Student: The target is endoribonuclease YbeY from a candidate division WOR-3 bacterium: MIKAMLPGRPLSQKLLKPTKKKVKVNIFGIKNGKLKKEITKLINQILKKEKIKTKELNLIICDDEFIKKLNRKFLKRNYPTDVLAFNFDKDFLGEIYVSKDQALKQAKEDKVKYTYRLKYLILHGLFHLLSYSHSEMERLIVKYL

The starting antibody Fv, its heavy (HC) and light (LC) chains each numbered sequentially, is: VH: EVQLVESGGGLVQPGGSLRLSCAASGLTFSSQFMRWVRQAPGKGLEWVSLITNSGVTDYADSVKGRFIISRHNSKNILYLQMNSLRAEDTAVYFCARLKGAFGNDVWGQGTAVTVSA VL: DIQLTQSPSFLSASVGDRVTITCRASQGDLYFSAWYQQKPGRAPKLLIYAADKLDSGVPSRFSGSGSGTVFTLTISSLQPEDFATYYCQQDYGFIATFGQGTKLEIK

Tutor: Every structure and change in binding here is computed, not measured.

Student: How would you describe the predicted impact of HC p.Lys99Tyr with HC p.Ala101Asp?

Tutor: Strongly negative, most likely. HC Lys99 rests against target Phe92, and the HC Ala101 backbone hydrogen-bonds to target Glu95. The variant has no reliable pose; an aspartate beside that glutamate may be repelled.

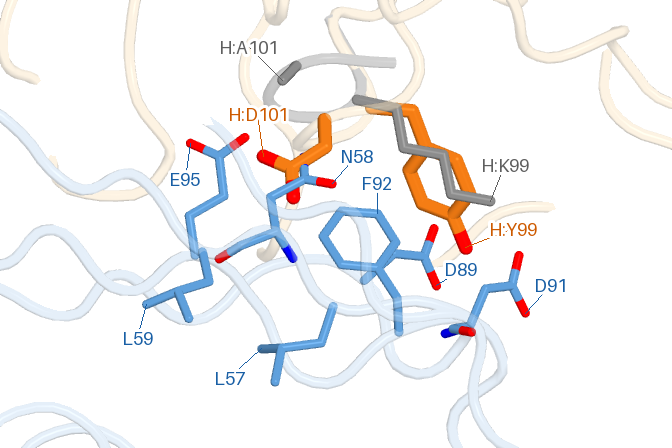
HC p.Lys99Tyr and p.Ala101Asp overlaid on the earlier pose near target Phe92 and Glu95, with old side chains gray, new ones orange and target residues blue. In every panel, a dashed line is a polar contact in that particular model; the text follows the consensus of the predictions, so the two can differ.

Student: Is binding predicted to be better with HC p.Phe33Trp and HC p.Phe102Asn?

Tutor: Yes, better, and both carry forward. The larger ring at HC 33 keeps target Phe86 and Phe88 and also reaches Phe74. HC 102 trades packing on target Asn58 for hydrogen bonds to Glu56 and Asn58. Each seems to suit its surroundings, one aromatic and one polar, but their shares are unknown.

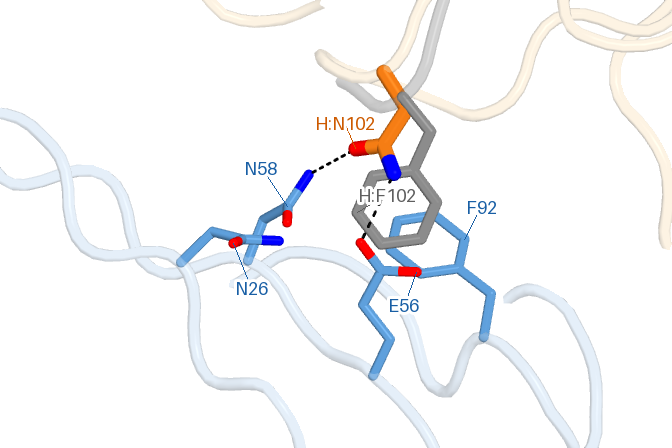
HC p.Phe102Asn with target Glu56 and Asn58.

Student: Do HC p.Trp33Val and LC p.Tyr49Asp give a predicted gain in affinity?

Tutor: No, a large loss, with no dependable pose. Valine is probably too small to span the tryptophan's three phenylalanines. LC Tyr49, a framework residue, hydrogen-bonds to target Lys24 and Glu56; aspartate is shorter and shares the glutamate's charge.

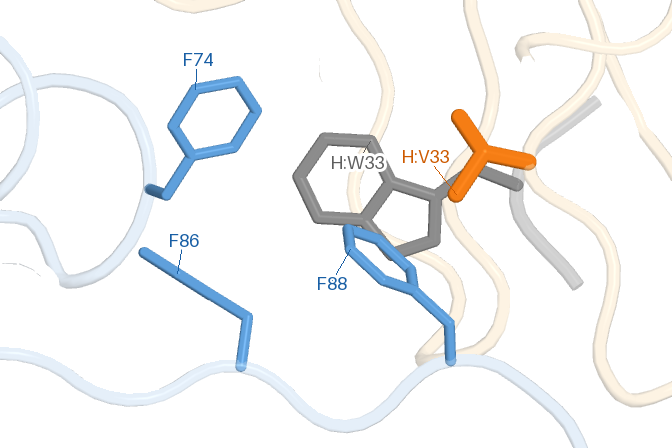
HC p.Trp33Val with target Phe74, Phe86 and Phe88.

Student: With HC p.Asn53Tyr and LC p.Phe94Glu, should we expect improvement?

Tutor: No, expect a steep decline. HC Asn53 hydrogen-bonds to the backbone of target Asn87, and LC Phe94 lies against target Phe74. The variant's placement is uncertain, but a charge replacing that ring plausibly costs hydrophobic contact.

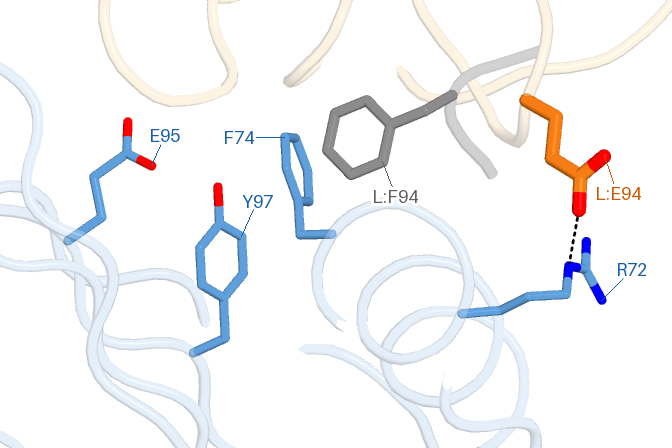
LC p.Phe94Glu with target Arg72 and Phe74.

Student: In what direction, if any, would HC p.Trp33Phe, HC p.Lys99Tyr and HC p.Asn102Leu move binding?

Tutor: Far downward, as predicted contacts thin out. HC 33 loses target Phe74, and leucine at HC 102 cannot make the asparagine's hydrogen bonds. HC Lys99 forms a salt bridge with target Glu56 in the best design so far; tyrosine keeps only the Phe92 contact.

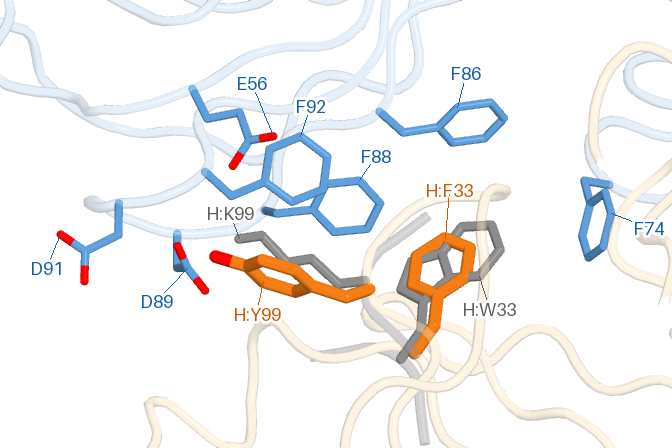
HC p.Trp33Phe and p.Lys99Tyr with target Glu56, Phe74, Phe86, Phe88 and Phe92.

Student: Rank HC p.Asp58Tyr plus LC p.Tyr49Trp against the best design so far.

Tutor: The best design so far is predicted to bind much more strongly, and the variant cannot be placed reliably. It gives up the charge that pairs HC Asp58 with target Lys73, and the LC Tyr49 hydroxyl suited to target Lys24 and Glu56.

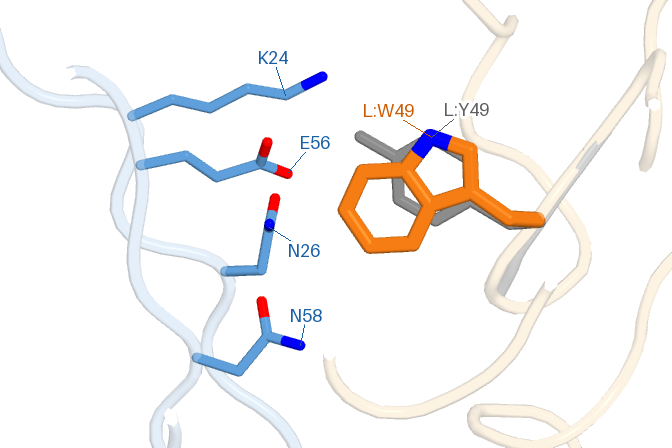
LC p.Tyr49Trp overlaid on the earlier pose near target Lys24 and Glu56.

Student: What is the likely impact of HC p.Gln32Lys with LC p.Lys53Tyr?

Tutor: Very negative, by prediction. HC 32 turns a hydrogen bond with target Asp89 into a salt bridge, and LC 53 moves from target Asn26 to Phe28. Neither explains the drop. Indirect effects may matter: LC Tyr49 loses target Lys24, and LC Asp29 nears the like-charged target Asp63.

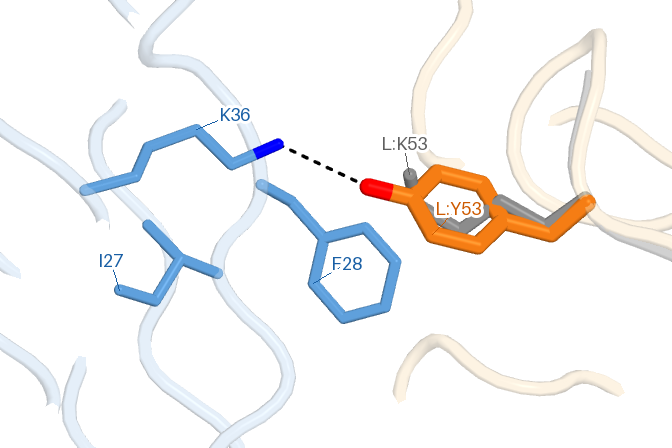
LC p.Lys53Tyr near target Phe28, with the old binder overlaid on the new pose.

Student: Does modelled binding improve with HC p.Asn53Ser, HC p.Asp58Trp and LC p.Lys53Thr?

Tutor: No, it is far worse. HC Ser53 loses the backbone bond to target Asn87, and LC Thr53 lets go of target Asn26. HC Trp58 lies against target Lys73 and Phe74 but forfeits the salt bridge. The added packing apparently cannot cover these losses.

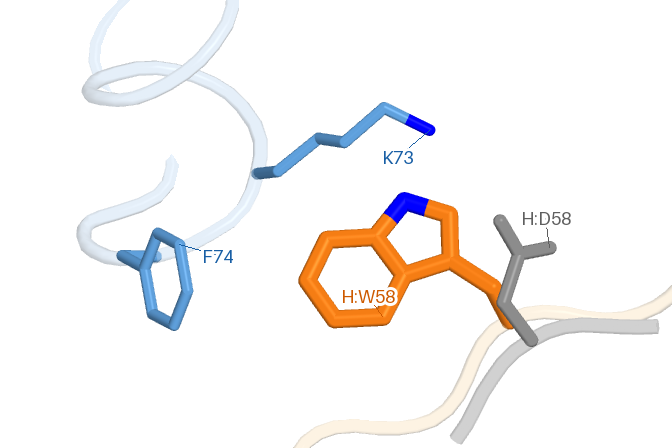
HC p.Asp58Trp with target Lys73 and Phe74.

Student: Are HC p.Val56Glu and HC p.Lys99Thr predicted to raise affinity?

Tutor: No, they reduce it sharply. HC 56 still meets target Phe74, but now puts a charge by a hydrophobic ring. HC Thr99 keeps target Phe92 and loses the Glu56 salt bridge. Either could be costly.

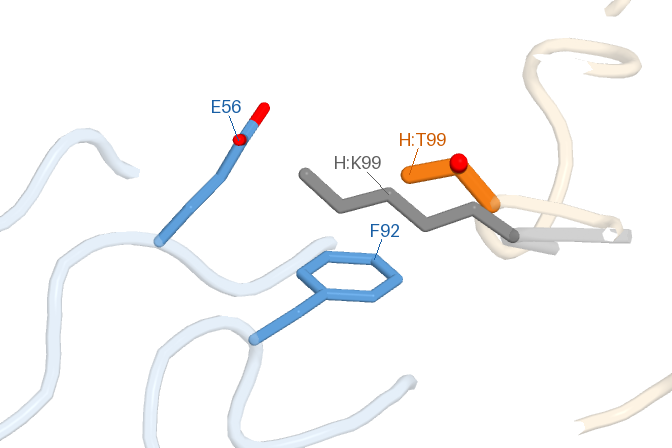
HC p.Lys99Thr with target Glu56 and Phe92.

Student: If we introduce HC p.Leu50Pro and HC p.Asn53Lys, should we expect a better binder?

Tutor: No, expect a decline. HC Lys53 preserves the backbone bond to target Asn87. Proline loses the leucine's faint contact with target Phe74, and HC Asp58 stops packing against target Lys73. Proline may distort the strand, though the contacts don't settle the cause.

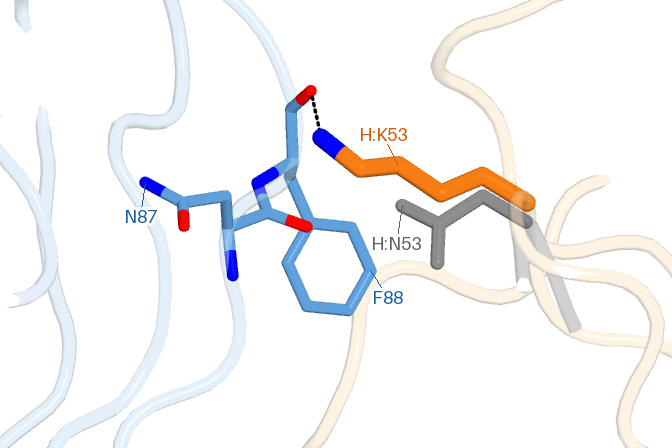
HC p.Asn53Lys with target Asn87 and Phe88.

Student: Which way would HC p.Gly100Asn, HC p.Ala101Asp and LC p.Tyr92Gln move binding?

Tutor: Steeply downward in the prediction, with no trustworthy pose. HC Gly100 skims target Phe88, Phe92 and Glu95, perhaps leaving little room for a side chain, while LC Tyr92 only grazes target Lys69. Aspartate at HC 101 would again sit by target Glu95.

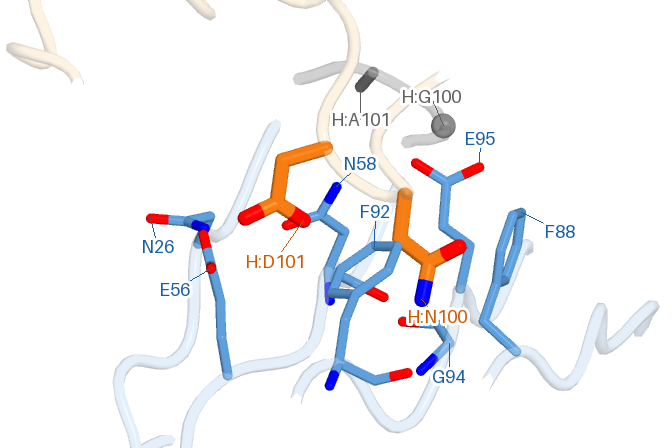
HC p.Gly100Asn and p.Ala101Asp overlaid on the earlier pose near target Phe88, Phe92 and Glu95.

Student: How do HC p.Asp58Gln, HC p.Ala101Thr and LC p.Phe32Ile rank against the best design so far?

Tutor: The best design so far appears stronger in the prediction. HC Thr101 adds hydrogen bonds to target Asn58 and Glu95, and LC 32 goes from brushing target Tyr97 to resting on Phe28. HC Gln58 bonds to the target Lys73 backbone but loses the salt bridge, which may outweigh those additions.

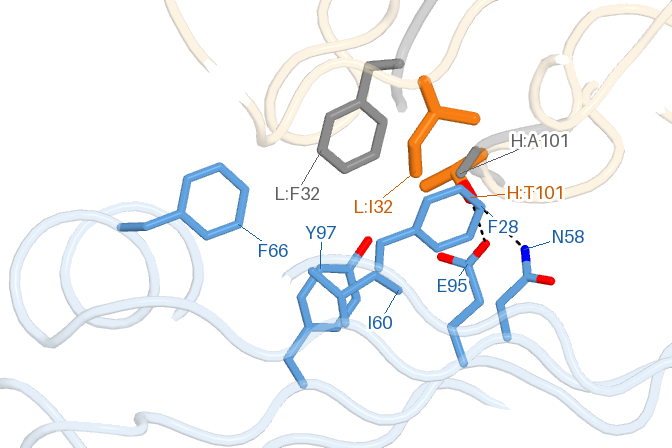
HC p.Ala101Thr and LC p.Phe32Ile with target Phe28, Asn58, Glu95 and Tyr97.

Student: How would you describe the impact of HC p.Thr52Ser with HC p.Lys99Arg?

Tutor: Positive, most likely, and both are kept. HC Arg99 stays on target Phe92 and switches its salt bridge from Glu56 to Asp89. HC Ser52 loosens contact with target Phe74, while HC Val56 gains target Lys73 and HC Ala101 gains target Phe28. Arginine's broad charged group may fit well, but its effect isn't isolated.

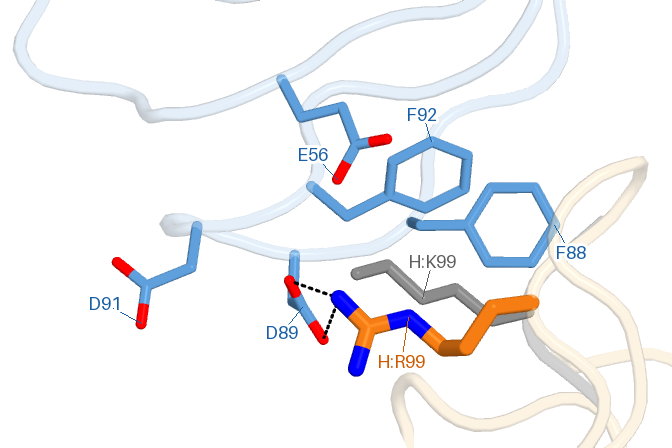
HC p.Lys99Arg with target Glu56, Asp89 and Phe92.

Student: Is binding predicted to be better with HC p.Gln32Ser, HC p.Arg99Lys and LC p.Gly93Leu?

Tutor: No, about the same, so none is kept. Both HC positions lose target Asp89, with lysine returning to Glu56. Where glycine makes only faint contact, LC Leu93 fits against target Phe66, Lys69 and Leu70, and its backbone bonds to Lys73. Gains and losses may cancel.

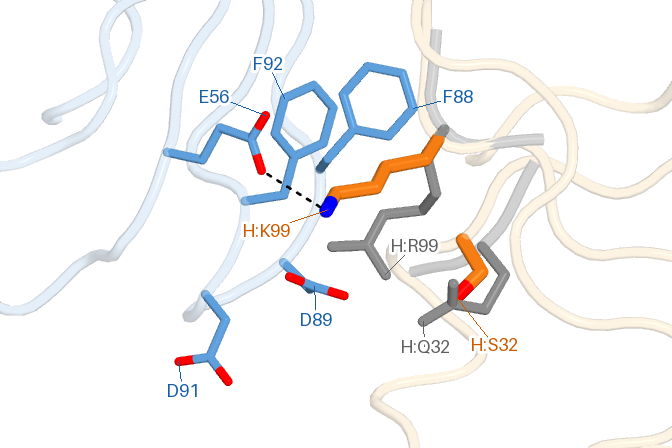
HC p.Arg99Lys and p.Gln32Ser with target Glu56, Asp89 and Phe92.

Student: Do HC p.Ala101Ser, LC p.Tyr31Ile and LC p.Gly93Leu give a predicted affinity gain?

Tutor: Yes, and all are kept. HC 101 leaves target Phe28 but retains its backbone bond, and serine adds hydrogen bonds to target Glu95 and Tyr97. LC Ile31 covers target Phe28, where tyrosine has no stable contact. LC Leu93 makes the same helix contacts as in the previous variant, this time with HC Gln32 and Arg99 intact. The credit can't be divided.

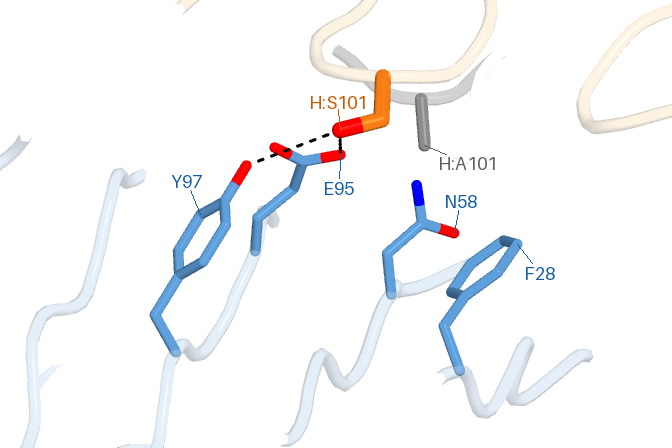
HC p.Ala101Ser with target Phe28, Glu95 and Tyr97.

Student: Which design is best overall?

Tutor: That one, predicted to bind far better than the start, with a confident interface: VH: EVQLVESGGGLVQPGGSLRLSCAASGLTFSSQWMRWVRQAPGKGLEWVSLISNSGVTDYADSVKGRFIISRHNSKNILYLQMNSLRAEDTAVYFCARLRGSNGNDVWGQGTAVTVSA VL: DIQLTQSPSFLSASVGDRVTITCRASQGDLIFSAWYQQKPGRAPKLLIYAADKLDSGVPSRFSGSGSGTVFTLTISSLQPEDFATYYCQQDYLFIATFGQGTKLEIK

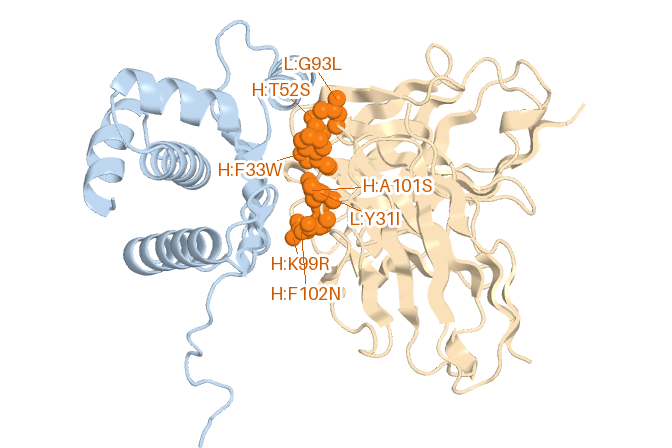
The final complex, target pale blue and binder pale orange, with side chains that differ from the start as orange spheres.

Student: What does this target want from a binder?

Tutor: The predictions favor hydrophobic cover for its aromatic patches. HC Trp33 spans target Phe74, Phe86 and Phe88, with HC Leu50, HC Val56 and LC Phe94 also on Phe74. LC Leu93 lies on the helix at target Phe66 and Leu70, and LC Ile31 and Phe32 cover target Phe28.

Its polar residues favor matched partners: a positive side chain at HC 99, here arginine by target Asp89, and HC Asp58 by target Lys73. Hydrogen bonds come from HC Ser101 to target Glu95 and Tyr97, HC Asn102 to target Glu56 and Asn58, HC Asn53 to the target Asn87 backbone, and LC Tyr49 to target Lys24 and Glu56.

They disfavor shrinking HC Trp33, removing the charge at HC 58 or 99, replacing LC Tyr49, and placing acids beside target Glu95 or Phe74. Because replacements always come in groups, each preference is an inference.